# Tuning a minibinder against a polynucleotide kinase

The starting design is a helical minibinder of 94 residues, set against a polynucleotide kinase from Alphaproteobacteria.

Target: MSRDKDKSKSGWIGVDLDGTLAYYDKWRGIEHVGDPIKLMCDRVRGWLTEGKEVKIFTARVTKPKNTIRDGGAQIRAVKAPIEAFCVKEFGVVLEITNVKDFQLIELWDDRAVQVARNTGKKEIWNAWDEGYEKALKDY

Starting design: GNKELLKEMKEMMKEQKEILKEIKEKMEDSLIVDYIEEVIDFFDEMIEVIDEALESGDEGEEAFEEFGLTIEQLFAIIQILREAIEVLEEKAKQ

Computed backbone of the complex, before any changes:
């Protein structure tokens, strides 16, 4: 009963751009994407090699407020630097979205706080925090 | 001036469109093909804006403001796209 199906979980991994894949310290315009963050980019490369579906999950593609109507050219202009980043770093184009759908299996974001399912409690992320919570329970 | 920059950007986009069309013929990946088509559409729209600005003689900045772009931003985006197209061009040789 091999589980060689892990690569084919029916869903996508969402990865934020600014502050997660690319260095970010302040907004510098739609044309700017910061330097790649090696650890996160290497992680994405690994997932792509495994055949996993990855999407850029970013507020940058939010419909612009100051355009009169279709905003099509402006949305393409927003996407262009992001897609160029992906082509340069990964050799492929990744879908870009700001919409969570039922196929999202996990989200990687520097501003995310994971909540343990059905508890309302913050998940513990590092060995020190895990050790502390474990000690409290075992005590 | 701006007129010379607009003409330069137009010629750059025309050149990149032709490269993209050649790459598209060699690519099977539907996401890459869709990307190529979107970039070509973007270049077509921007070329149209540039042509109107050149015809009017002095309204280029206002035309791009309707799209939420400055001329400098468009130029930067064209250069960024050229870099990505170069990567795709190399990939298409494989």
């Amino acid at each position: 009963m091999s589980r060689d199906k892990d690569k084919s979980k029916s869903g996508w991994i969402g990865v934020d751009l600014d502050g997660t894949l690319a260095y970010y310290d302040k907004w510098r315009g739609i044309e700017h994407v910061g330097d790649p963050i090696k650890l996160m980019c290497d992680r994405v490369r690994g997932w792509l090699t495994e055949g996993k579906e990855v999407k850029i999950f970013t507020a940058r593609v939010t419909k612009p407020k100051n355009t009169i109507r279709d905003g099509g050219a402006q949305i393409r202009a927003v996407k262009a630097p992001i897609e160029a980043f992906c082509v340069k770093e990964f050799g492929v184009v990744l879908e870009i979205t700001n919409v969570k759908d039922f196929q999202l299996i996990e989200l990687w974001d520097d501003r995310a706080v994971q909540v343990a399912r059905n508890t309302g409690k913050k998940e513990i992320w590092n060995a020190w925090d895990e050790g502390y919570e474990k000690a409290l329970k075992d005590y | 001036g701006n007129k010379e920059l607009l003409k330069e950007m137009k010629e750059m986009m025309k050149e990149q469109k032709e490269i993209l069309k050649e790459i598209k013929e060699k690519m099977e990946d539907s996401l890459i093909v869709d990307y190529i088509e979107e970039v070509i559409d973007f270049f077509d729209e921007m070329i149209e804006v540039i042509d109107e600005a050149l015809e009017s003689g002095d309204e280029g900045e206002e035309a791009f403001e309707e799209f939420g772009l400055t001329i400098e931003q468009l130029f930067a985006i064209i250069q960024i796209l050229r870099e990505a197209i170069e990567v795709l061009e190399e990939k298409a040789k494989q």

The binder's helices 2 and 4 lie along the target helix that carries A73 through K88 and reach the neighboring loops. Binder E45 and E83 form salt bridges with target R76 and K88 respectively, while binder Q73 hydrogen-bonds to target E31. Most other contacts are nonpolar.

All structures and effects on binding here are computed predictions, not measurements. Each mutant is built from the running best and compared with it.

## L31Y

What does tyrosine do at this helix 2 position?

Prediction: The mutant ranks about the same and is set aside. Leucine only grazes target V93, and the larger ring merely brushes target E53, V93 and E95.

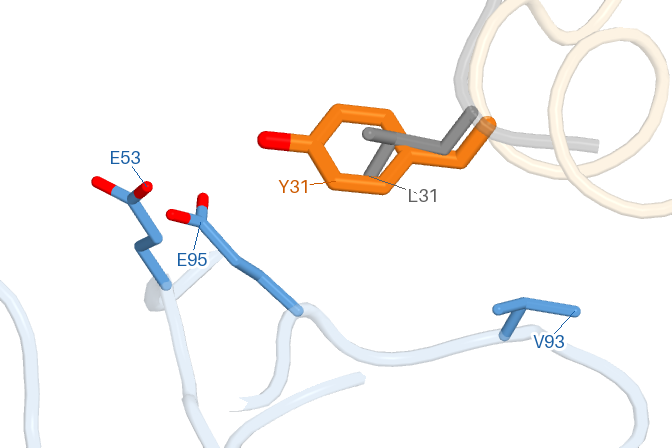
L31Y near target E53, V93 and E95, with the old side chain gray, the new one orange and target residues blue. The close-ups each come from a single predicted structure, whose polar contacts are dashed; the text follows the consensus of the predictions, so the two can differ.

## L81V

How does valine fare in helix 4?

Prediction: The change is expected to be harmless, but is not kept. The shorter side chain loosens contact with target A80. Possibly compensating, binder F42 reaches target A73 and binder K91 hydrogen-bonds to the target G91 backbone.

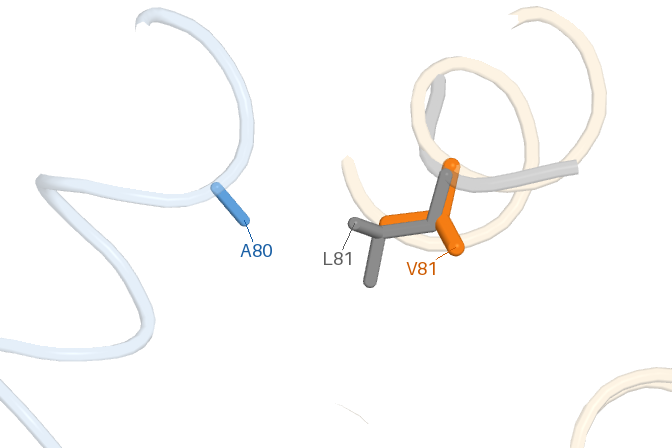
L81V beside target A80.

## L31N

What about asparagine at position 31?

Prediction: It is predicted to strengthen binding greatly and becomes the running best. Where leucine skimmed target V93, asparagine rests against it and hydrogen-bonds to its backbone. This loop seems to favor a polar partner over bulk.

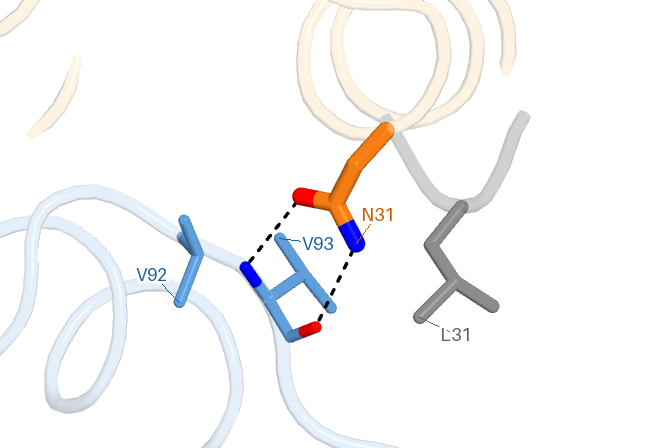
L31N beside target V92 and V93.

## E83M

What happens with methionine at binder position 83?

Prediction: The mutant ranks far lower and is dropped. This helix 4 glutamate pairs with target K88, which uncharged methionine hardly reaches. The lost salt bridge probably outweighs a new contact between binder I77 and target A77.

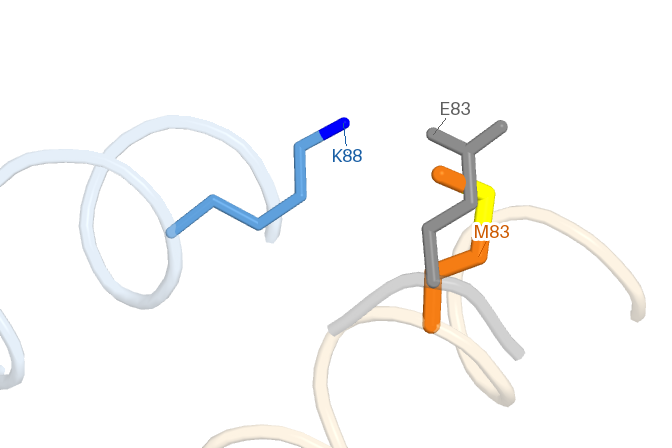
E83M beside target K88.

## E38R/F67A/I77V/E83I

How does a new charge combine with changes to nonpolar side chains?

Prediction: The set is expected to hurt and is discarded. Binder R38 turns a like-charge encounter with target E83 into a salt bridge, but binder I83 gives up the bridge to target K88. The smaller binder A67 and V77 retreat from target A73 and E31 respectively, and binder Q73 loses its hydrogen bond. No single cause is isolated.

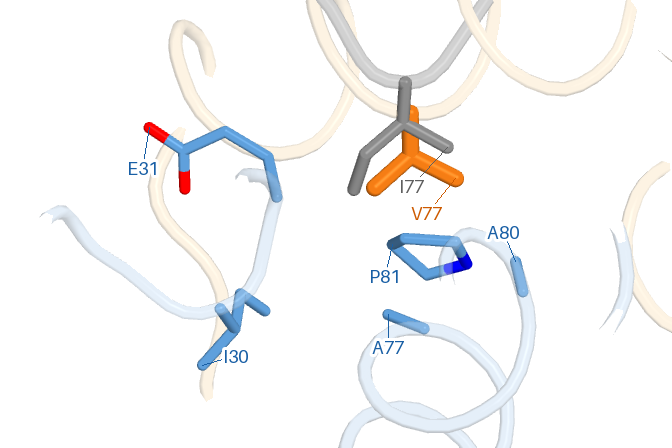
I77V among target I30, E31, A77, A80 and P81.

## L5K/N31L/G57D/E89A

What follows when leucine returns alongside three other changes?

Prediction: The mutant is predicted to destabilize the complex sharply and is not kept. Binder positions 5, 57 and 89 make no lasting target contact before or after. Leucine forfeits the hydrogen bond to target V93, the likeliest cause given the earlier L31N result.

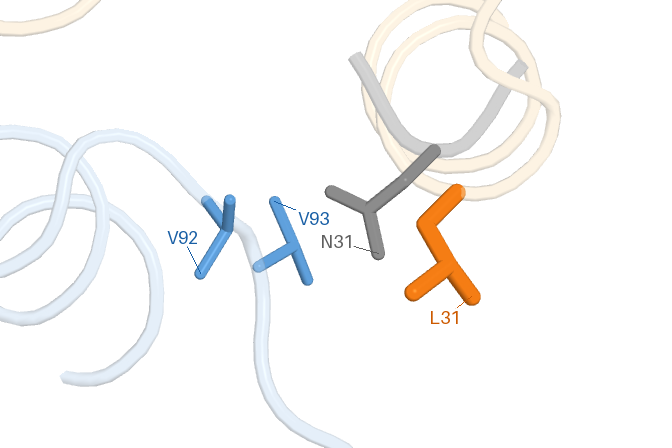
N31L beside target V92 and V93.

## G68A/Q79L

What do a loop alanine and a helix 4 leucine bring?

Prediction: The pair is predicted to be helpful and joins the running best. Binder A68 settles against target Q74, which glycine only skimmed. Position 79 stays clear of the target, though leucine might support the helix. Either change could contribute.

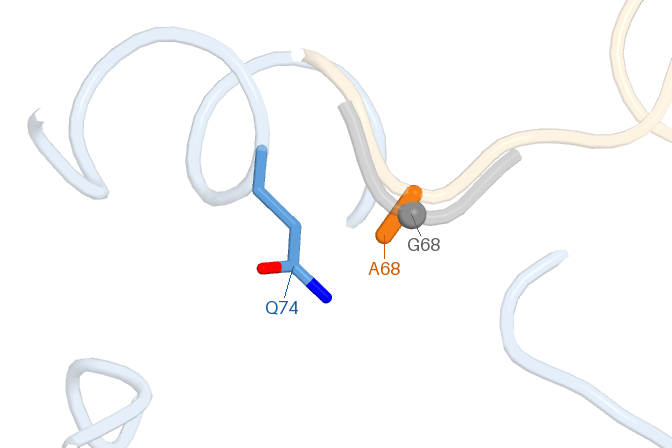
G68A beside target Q74.

## Y35F/E45D/E48K/F67V

How do these changes in helices 2 and 3 fare?

Prediction: They rank lower and are left behind. Binder F35 loses tyrosine's contact with target V87, V67 loosens the hold on target A73, and binder N31 sits less snugly on target V93. Binder D45 keeps the bridge to target R76, and position 48 remains outside the interface. Thinner packing may explain the result.

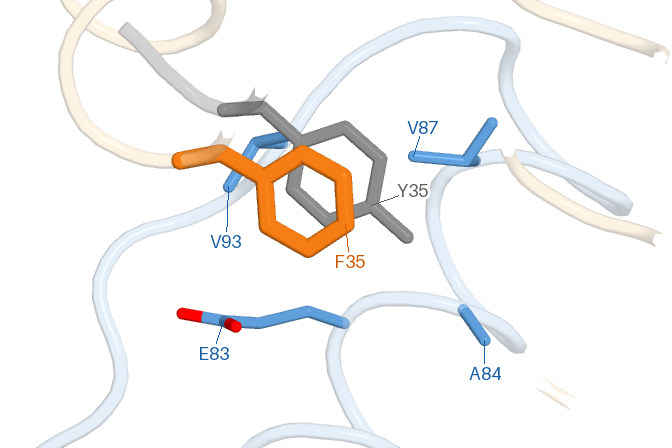
Y35F near target E83, A84, V87 and V93.

## N31A/F42L/F67Y/L81Y

What happens when these four interface positions change together?

Prediction: Binding is predicted to weaken greatly, so the running best stands. Binder A31 loses both the hydrogen bond and the packing at target V93, a plausible main cause. Binder L42 trades target A77 for R76, while the new tyrosines at 67 and 81 retain contact with target A73 and A80 respectively.

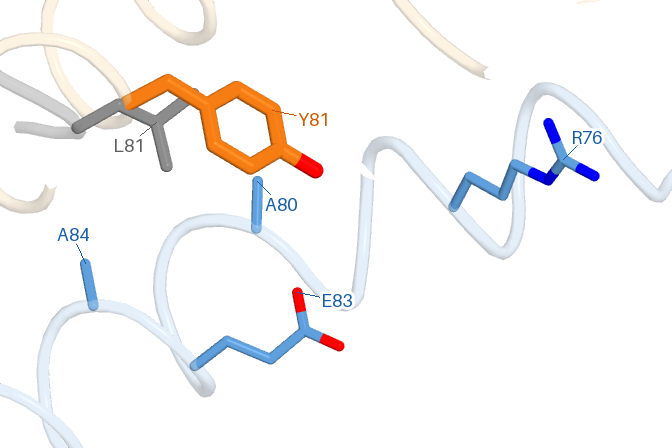
L81Y near target R76, A80, E83 and A84.

## E38Q/F42L/L69R/I77M

How does the interface respond to this combination?

Prediction: The mutant ranks far lower and is dropped. Its placement on the target is too uncertain to read contacts. Previously, binder F42 and L69 lay against target A77, and binder I77 against target E31. Arginine may suit the nonpolar spot at A77 poorly, but that is conjecture.

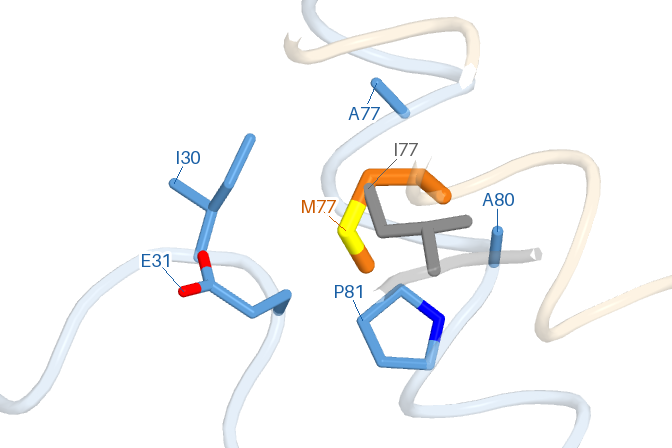
I77M with target I30, E31, A77, A80 and P81.

## M13L

Does a helix 1 change matter?

Prediction: The ranking is essentially unchanged, and methionine stays. Neither side chain engages the target. Elsewhere, binder I77 gains target P81, binder L69 leaves target A77, and binder E66 loses its salt bridge to target R69, suggesting that this bridge is not critical.

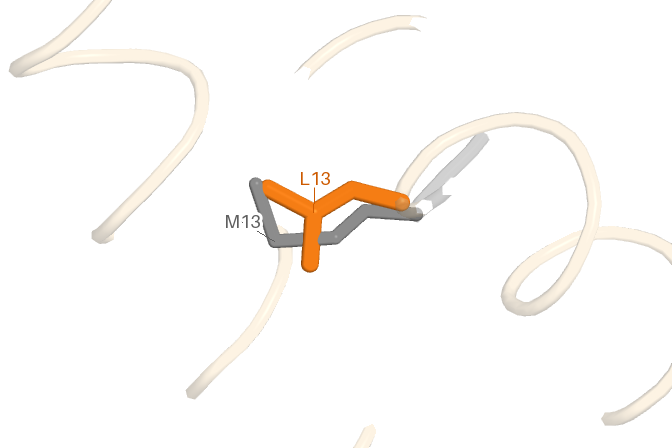
M13L, with no target residue close enough to draw.

## I32L/F42L

What do two leucines do in helix 2?

Prediction: The pair is predicted to be harmless and is not adopted. Binder L32 sits closer against target V92 than isoleucine did, while L42 leaves target A77 and only brushes R76 and A80. The effects may cancel, and F42L alone seems unlikely to explain the earlier large losses.

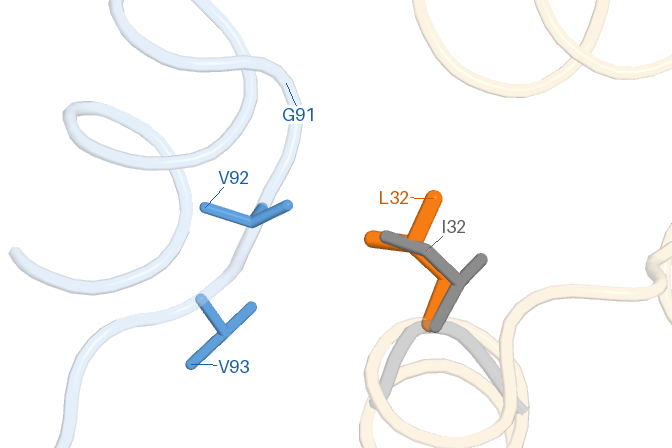
I32L near target G91, V92 and V93.

## N31D/A68V

How do aspartate and valine compare with the current residues?

Prediction: Together they are expected to hurt, and neither is kept. Binder D31 loses target V93, perhaps because aspartate lacks asparagine's hydrogen-bond donor. Binder V68, though larger than alanine, makes only glancing contact with target Q74.

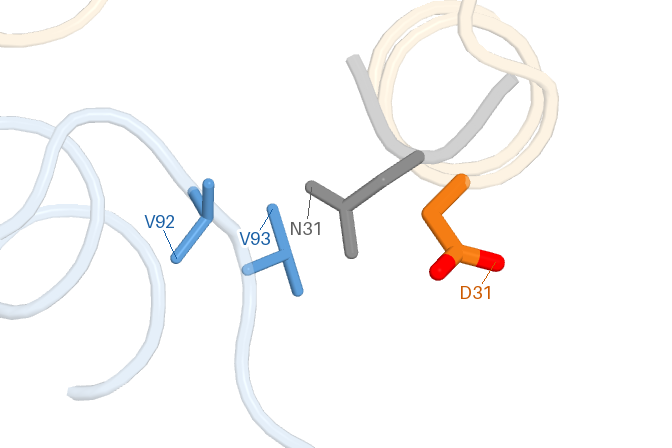
N31D beside target V92 and V93.

## E45M/L81Y

What follows from methionine in helix 2 and tyrosine in helix 4?

Prediction: The pair is predicted to be very harmful and is discarded. The binder changes position: M45 meets target A73 but cannot bridge to target R76, which pairs with binder E38 instead. Binder Y81 leaves target A80, and binder Q73 and I77 lose their respective hydrogen bond and packing with target E31. Since Y81 stayed on A80 in an earlier mutant, the missing charge at 45 may drive the move.

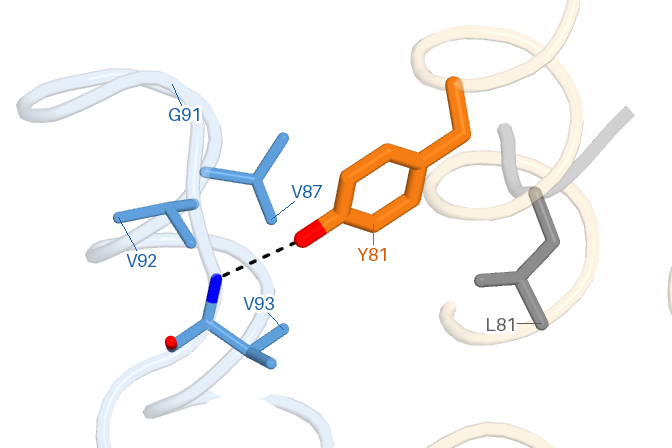
L81Y with target V87, G91, V92 and V93, the old binder overlaid on the new pose.

## Y35F/E38R/D41Q/A92L

How do Y35F and E38R fare with different companions?

Prediction: The set is predicted to stabilize the complex and becomes the running best. Binder R38 again replaces likely repulsion from target E83 with a salt bridge, this time with binder E83 intact. Binder Q41 newly leans on target R76, F35 keeps tyrosine's contacts with target E83, V87 and V93, and position 92 stays off the target. The charge reversal is a plausible contributor, but is not isolated.

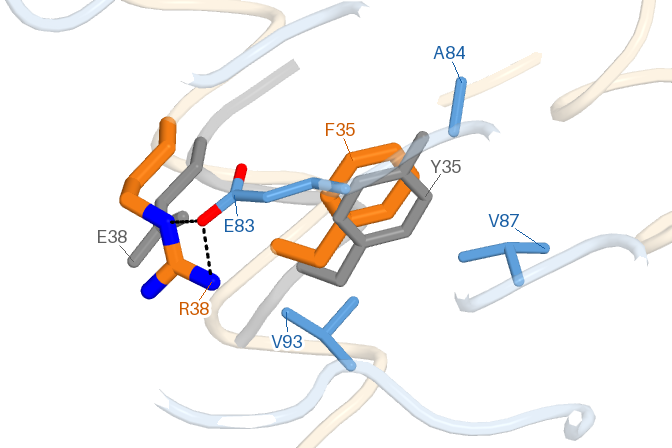
Y35F and E38R near target E83, A84, V87 and V93.

## R38Y

What does tyrosine do in place of that arginine?

Prediction: It ranks lower, so arginine stays. Binder Y38 lies against target R76 and E83 and hydrogen-bonds to the R76 backbone, but the salt bridge is gone. Charge pairing appears to matter more here than added contact.

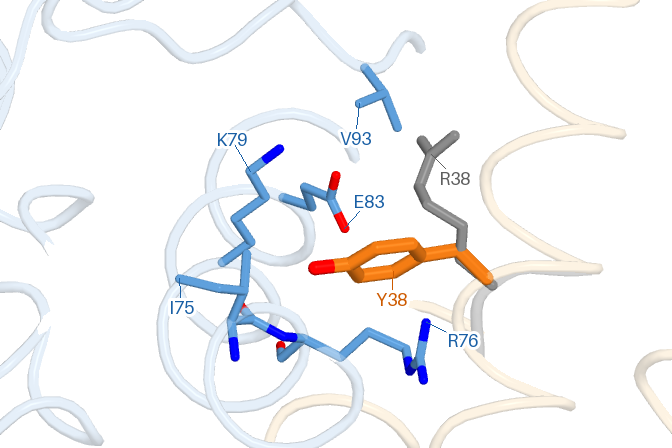
R38Y among target I75, R76, K79, E83 and V93.

## The final design

The overall best carries L31N/Y35F/E38R/D41Q/G68A/Q79L/A92L. It ranks far higher than the start, and its interface is confidently predicted.

Final design: GNKELLKEMKEMMKEQKEILKEIKEKMEDSNIVDFIERVIQFFDEMIEVIDEALESGDEGEEAFEEFALTIEQLFAIILILREAIEVLEEKLKQ

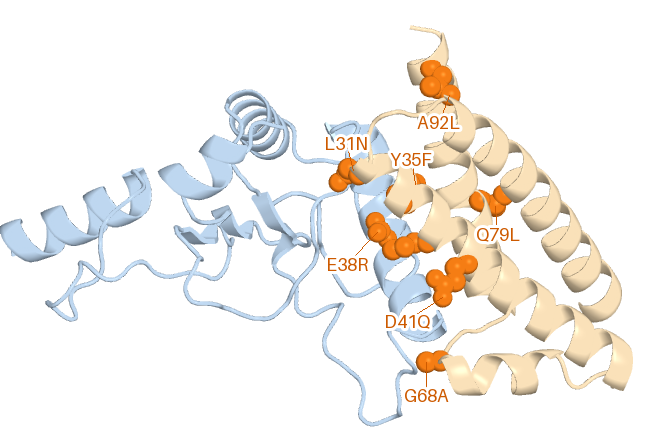
The final complex, target pale blue and binder pale orange, with side chains that differ from the start as orange spheres.

## What this target wants

The predictions most clearly favor asparagine at binder position 31, bonded to the target V93 backbone. They also favor complementary charges: binder R38 facing target E83, binder E83 facing target K88 and, on less direct evidence, an acid at binder 45 facing target R76.

Around these, the best design uses aromatic rings at binder 35 and 67 to cover target V93 and A73, and alanine at 68 against target Q74. Binder Q73 and I77 hold target E31, while nonpolar helix 4 residues line target A80, P81, A84 and V87.

The predictions argue against replacing binder N31 or removing the charges at binder 38, 45 and 83. Shrinking binder F67 also looks risky, though it is only tried alongside other changes.